# Side-chain edits in a minibinder designed against a HicA-like toxin

Target, the HicA-like toxin of an Actinomycetes HicAB toxin-antitoxin system: MNKDLKKLVNELEAQGFEVSVGKKNSHPIVRKDGVRVATLASTPSDSRSWKNGIAALRRAGFNWPH

Starting binder, a 91-residue minibinder: MSKKEKLRLLREMLSIINSTIARPGSKKEFDRKLDRLHSIGIRLGSISLKDDAEMALDVLDSGMPTAMADAVDVLFMMRAFVLEDIREAEQ

Folding the sequences together gives this model.
């Protein structure tokens, strides 16, 4: 797992989100109260999919200071 | 890759995305459509679009009751990116 992704996952779990990985492609799937709130790209920053994932997490109440 | 070939692949990808959003079908049919999108992403050399197709495949196979709806959400994100790439290639 990428260092930036591991840091994000640790913080998500600290804030009460549940994180699992997809069976086929190992993308993180993030849930809050049993509902999927985001799926994360495999590479951090500069990726438009990564930025969309972060935005989705913030809409679900995640506090990420960047 | 020529601009013409790149646009052809992007437009094929857009067509598949639109038809799948409109009529997802069974999970097996949806899975096959996502595999086609993944293949096109590879042919384009697009790490971003390839990764998006992989995300959709993982979500579809999540086992959640909402798996198909969640995969459609990923397709909406993909559609926005494909449209952006088409615009850039036409310039």
């Amino acid at each position: 797992m990428n260092k930036d992704l591991k840091k994000l996952v640790n913080e998500l779990e600290a804030q009460g989100f549940e994180v699992s990985v997809g069976k086929k492609n190992s993308h993180p799937i993030v849930r809050k109260d049993g509902v999927r709130v985001a799926t994360l790209a495999s590479t951090p920053s500069d990726s438009r999919s990564w930025k969309n994932g972060i935005a989705a997490l913030r809409r679900a109440g995640f506090n990420w200071p960047h | 890759m020529s601009k013409k070939e790149k646009l052809r692949l992007l437009r094929e990808m857009l067509s598949i995305i639109n038809s799948t959003i409109a009529r997802p079908g069974s999970k097996k049919e949806f899975d096959r459509k996502l595999d086609r999108l993944h293949s096109i992403g590879i042919r384009l050399g697009s790490i971003s679009l390839k990764d998006d197709a992989e995300m959709a495949l993982d979500v579809l196979d999540s086992g959640m009751p909402t798996a198909m709806a969640d995969a459609v959400d990923v397709l909406f994100m993909m559609r926005a990116f494909v449209l952006e790439d088409i615009r850039e290639a036409e310039q």

The site on the target comprises a loop and its flanking strand residues (G22 to H27), a strand surface bearing I29, R31, R36, T39 and L40, a loop containing A41, S42 and D46, and a helix bearing R48, S49 and N52. The binder meets it mainly through helices 3 and 4. All structures and effects on binding are computational predictions, not measurements. Each design is made from, and compared with, the best so far, called the template.

(1) V59K puts a lysine in binder helix 3, where the valine rests against target R36 and T39. Computed binding goes down sharply, and the edit is dropped. The binder can no longer be placed reliably. A long, positively charged side chain probably suits neither the space left by valine nor the neighbouring arginine.

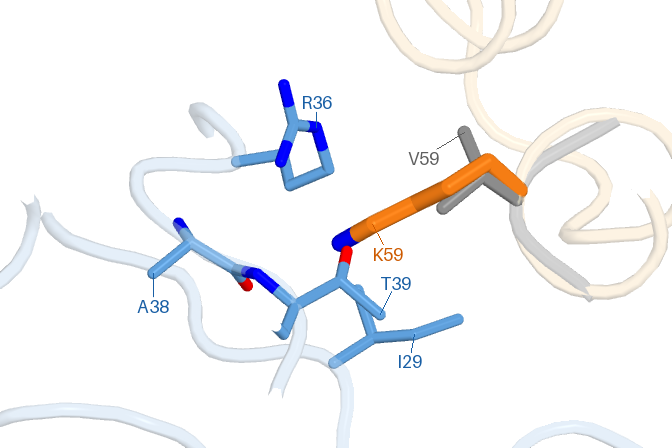
V59K overlaid on the template's pose near target I29, R36, A38 and T39, with the old side chain gray, the new one orange and target residues blue. These views use one predicted model apiece and draw its polar contacts as dashes; the discussion ignores those that don't recur across predictions.

(2) D70S replaces a helix 4 aspartate that lies against target R36 and forms a salt bridge with it. The edit is predicted to destabilize the complex greatly and is discarded. No dependable binding mode emerges, plausibly because a short, neutral serine cannot balance the arginine's charge.

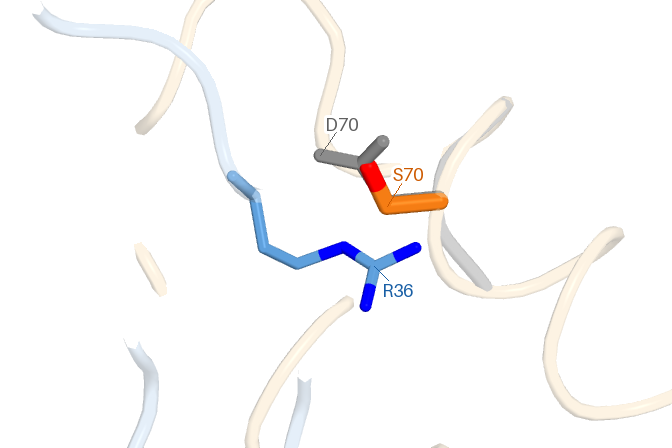
D70S overlaid on the template's pose beside target R36.

(3) D58E lengthens a helix 3 aspartate that touches target G22 and hydrogen-bonds to the backbone from K24 to H27 and the side chains of N25 and H27. The modelled interface deteriorates, so the template stands. The glutamate bonds only to H27, and binder E54 loses its contacts with N25 and H27. The extra methylene seems to push the carboxylate out of register with the target loop.

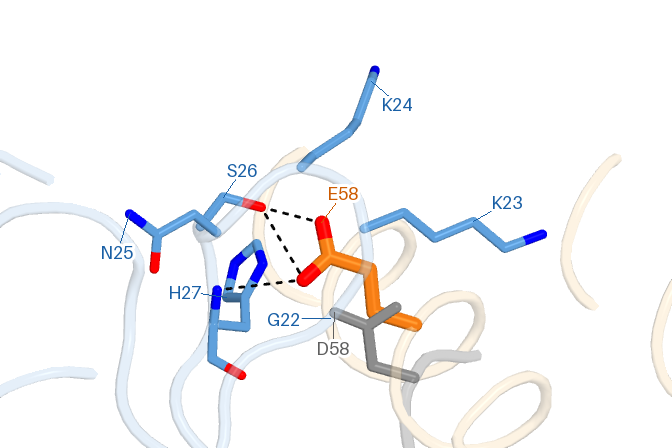
D58E beside target residues G22 to H27.

(4) E54T/F81T alters both contact helices. Binder E54 lies against target N25 and H27, with a backbone hydrogen bond to N25, while F81 covers target R48 and S49. The pair is strongly disfavored by the calculation and is not kept. The resulting pose is uncertain. Threonine is shorter than either residue and less suited to a helix, so either edit or both could be responsible.

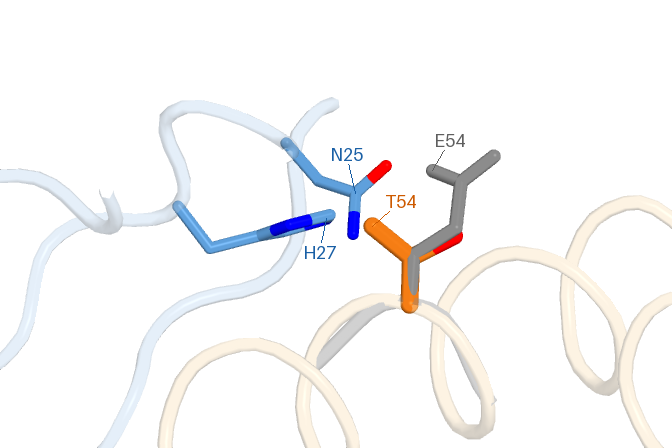
E54T overlaid on the template's pose near target N25 and H27.

(5) D85W places an indole in helix 4, where the aspartate forms a salt bridge with target R48. The edit is predicted to impair binding severely, and D85 stays. The model finds no trustworthy placement; lost charge pairing, added bulk or both may be the cause.

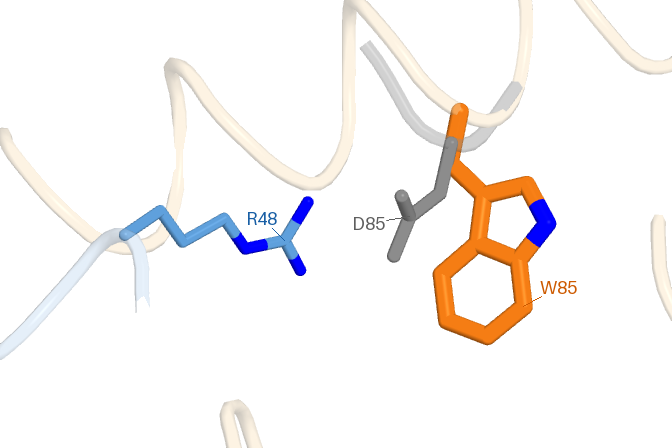
D85W overlaid on the template's pose beside target R48.

(6) D58Q/D61W changes two helix 3 aspartates, the first bonded to the target backbone from K24 to H27, the second only grazing K23. Computed binding falls steeply, leaving the template unchanged. The new contacts cannot be assigned with confidence. Design 3 makes the loss of D58 a likely cause, although the tryptophan may contribute.

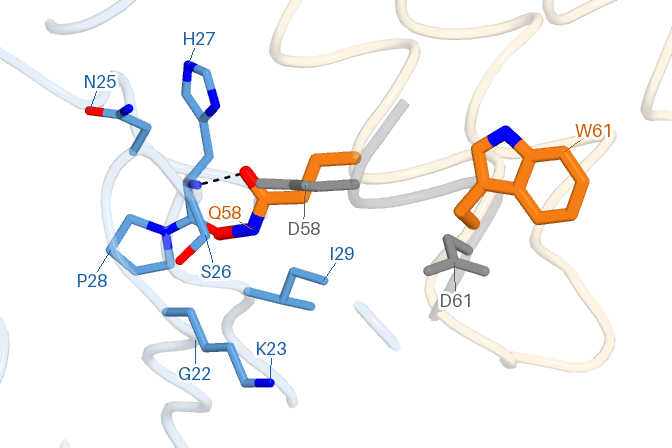
D58Q/D61W near target G22, K23 and N25 to I29.

(7) M64E introduces an acid in a binder loop, where the methionine leans on target R31. Computed binding is essentially unchanged, and the template keeps methionine. The glutamate preserves the contact and adds a salt bridge to R31, whose benefit may be offset by the cost of removing water from the charges.

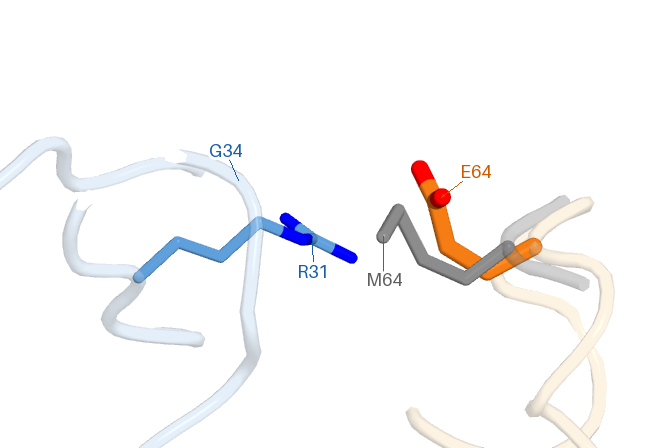
M64E beside target R31 and G34.

(8) L57E/S62T edits two marginal helix 3 positions: the leucine brushes target N25, and the serine brushes I29 and R31. The modelled interface improves greatly, and this design becomes the template. E57 hydrogen-bonds to N25, while T62 remains peripheral. Binder S48 gains a hydrogen bond to target S49, and target H27 gains one from E54 while losing side-chain bonds with D51 and D58. A polar residue at 57 plausibly suits the polar target loop, but neither edit can be credited alone.

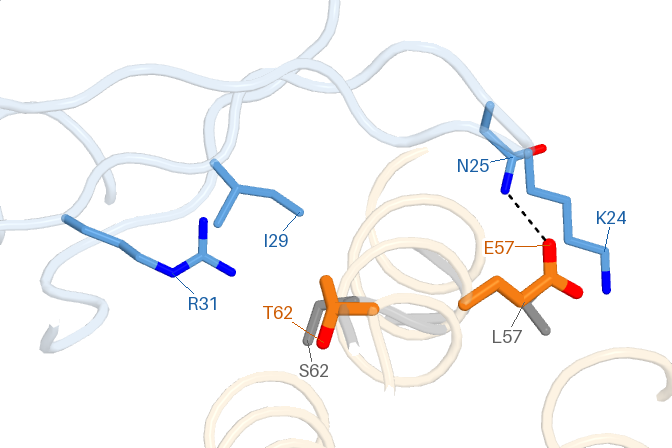
L57E/S62T near target K24, N25, I29 and R31.

(9) E54K/D70E reverses the charge of a glutamate bonded to target N25 and H27, and lengthens the aspartate paired with target R36. The combination is predicted to destabilize the complex markedly and is set aside. K54 merely touches H27, E70 touches R36 without a salt bridge, and binder E57 loses its bond to N25. A lysine may be unwelcome near target K23 and K24, though this design alone cannot separate the edits.

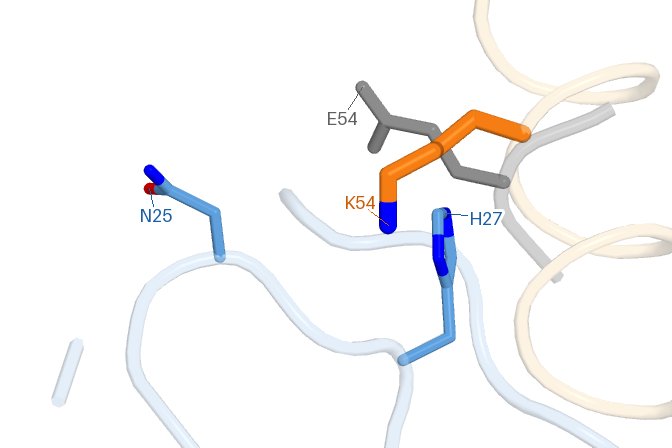
E54K beside target N25 and H27.

(10) E57Q exchanges the acid that hydrogen-bonds to target N25 for its amide. The calculation shows no clear preference, and E57 stays. Q57 only skims target K24 and N25, while the hydrogen bonding to the H27 side chain shifts from binder E54 back to D51 and D58. Neither the charge at 57 nor its bond to N25 appears essential.

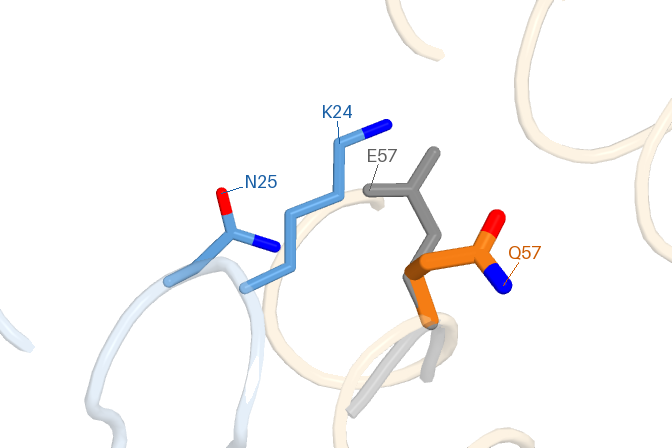
E57Q beside target K24 and N25.

(11) M64H puts an imidazole in place of the loop methionine that contacts target R31. Computed binding holds about level, and the edit is not adopted. The histidine both touches R31 and hydrogen-bonds to it. Together with design 7, this suggests a tolerant position where an added polar contact brings little.

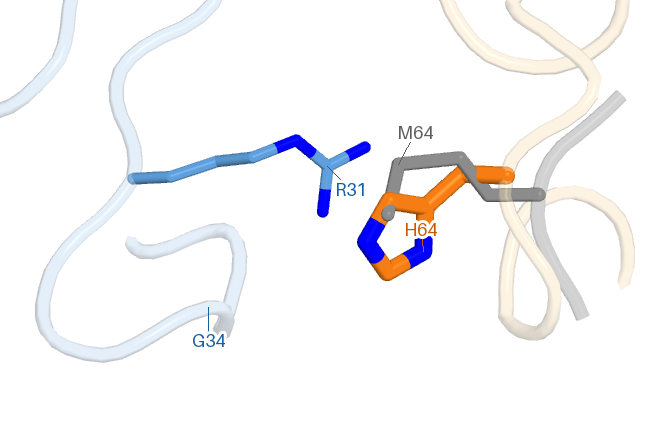
M64H beside target R31 and G34.

(12) D70E, now on its own, extends the acid salt-bridged to target R36. The modelled interface is about as good as before, so the template is retained. E70 still rests on R36 but pairs its charge with target R31. Since serine fares poorly here, the position seems to need an acid within reach of either arginine. The result also points to E54K as the main liability in design 9.

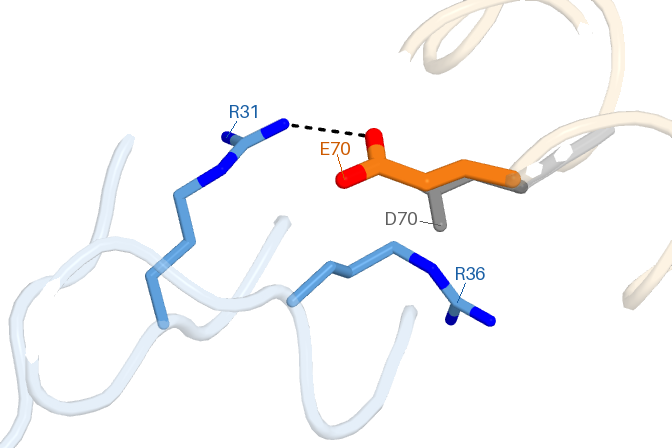
D70E with target R31 and R36.

(13) E57Y substitutes an aromatic ring for the glutamate bonded to target N25. Computed binding goes down, and the edit is rejected. The tyrosine makes only glancing contact with N25. Glutamine loses the same hydrogen bond without penalty, so the likelier problem is a bulky, less polar side chain beside the polar loop.

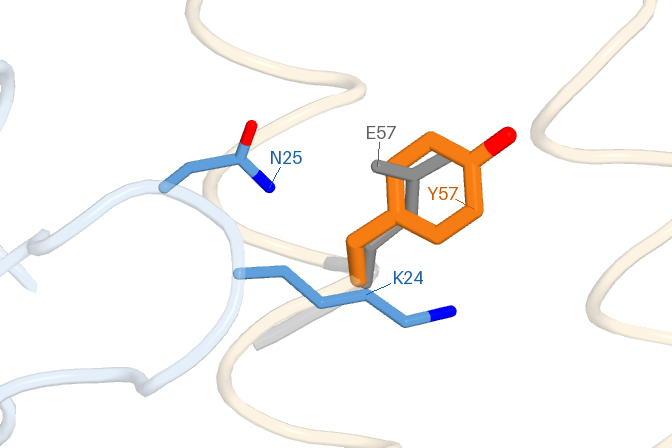
E57Y beside target K24 and N25.

(14) E84R reverses the charge of a helix 4 glutamate that forms a salt bridge with target R48. The calculation disfavors the edit, and E84 remains. The new arginine finds no lasting partner on the target, and repulsion from R48 probably replaces the former attraction.

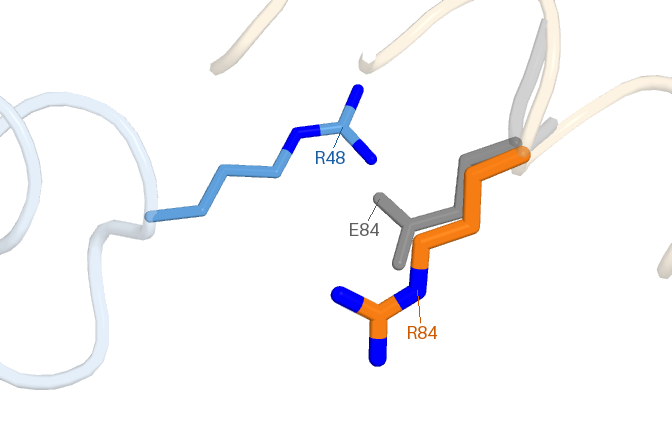
E84R beside target R48.

(15) D58E/D61N lengthens the aspartate that grips the target backbone from K24 to H27 and neutralizes one lying at the edge of K23 and K24. The pair is predicted to impair binding and is not carried forward. E58 touches N25 but bonds only to H27, N61 has no persistent contact, and binder E54 lets go of N25. Binder D52 also comes close to the like-charged target D46. The resemblance to design 3 suggests that the longer acid again fits the loop poorly.

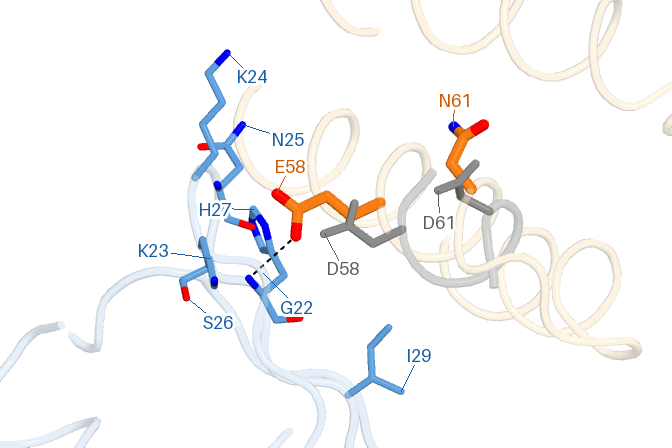
D58E/D61N near target G22 to H27 and I29.

(16) D52E lengthens a helix 3 aspartate that hydrogen-bonds to target S49. Computed binding goes up, making this design the template. E52 keeps that bond, the bond from binder S48 to S49 becomes a backbone one, and binder D51 loses its bond to target S42. These small shifts do not clearly explain the gain.

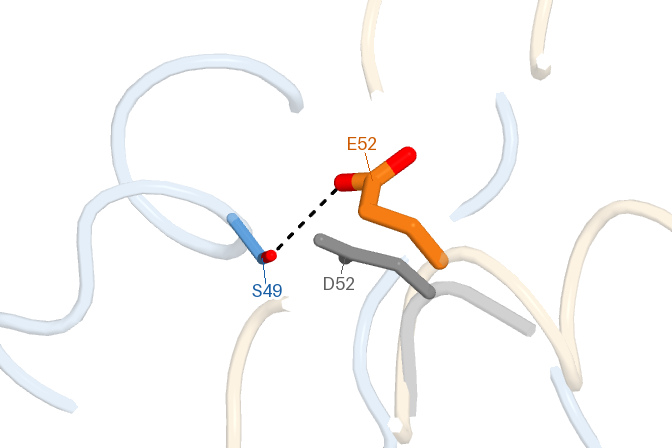
D52E beside target S49.

(17) D51T replaces a helix 3 aspartate that now only grazes target H27, A41 and S49. The edit is predicted to stabilize the complex and is kept. T51 sits against target A41 and D46 and hydrogen-bonds to D46. Binder I47 also reaches D46, although E54 and D58 lose some packing against H27. Threonine probably helps by removing a negative charge near D46 and offering a hydroxyl donor, along with a methyl group suited to A41.

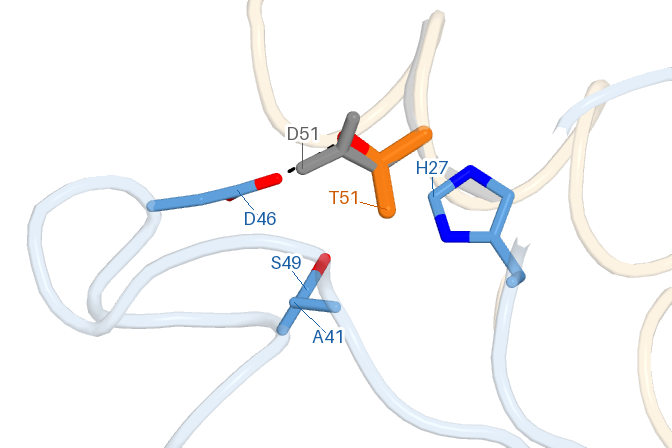
D51T among target H27, A41, D46 and S49.

The best design overall is design 17, which carries D51T/D52E/L57E/S62T. Its computed binding is far better than that of the starting binder, and its interface is predicted with confidence.

Final binder: MSKKEKLRLLREMLSIINSTIARPGSKKEFDRKLDRLHSIGIRLGSISLKTEAEMAEDVLDTGMPTAMADAVDVLFMMRAFVLEDIREAEQ

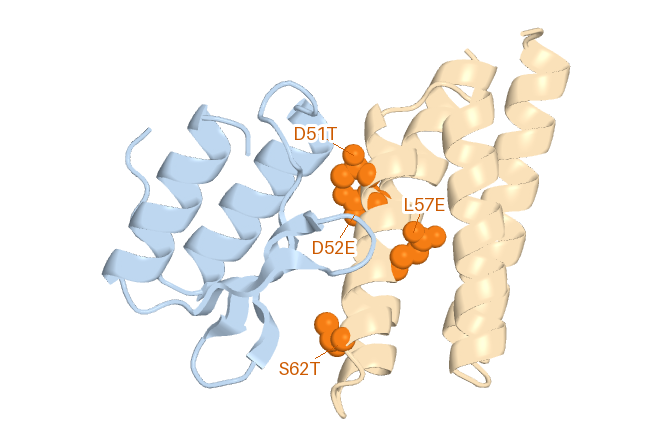
The whole final complex, with the target pale blue, the binder pale orange and the side chains changed by D51T/D52E/L57E/S62T as orange spheres.

The predictions favor a binder that meets this target's arginines with acids, around a hydrophobic centre. Binder position 70 takes aspartate or glutamate near target R36 and R31, and E84 and D85 pair with target R48. In the centre, binder V59 rests on target I29 and T39, and F81 on the target helix. Binder M55 and M77 add packing, and D35 and D73 add salt bridges to target K24 and R36, respectively, although no edit tests these four.

Along the target segment from G22 to H27, the calculation favors the short aspartate at binder position 58, which bonds to the backbone, supported by glutamate at 54 and glutamate or glutamine at 57. Near target D46 and S49, it prefers neutral threonine at 51 and glutamate at 52. Position 64 accepts methionine, glutamate or histidine, and the separate contribution of T62 is unknown.

The predictions argue against positive charge at binder positions 59 and 84, and probably at 54. They also disfavor a longer side chain at 58, tyrosine at 57, and giving up the acid for serine at 70 or tryptophan at 85.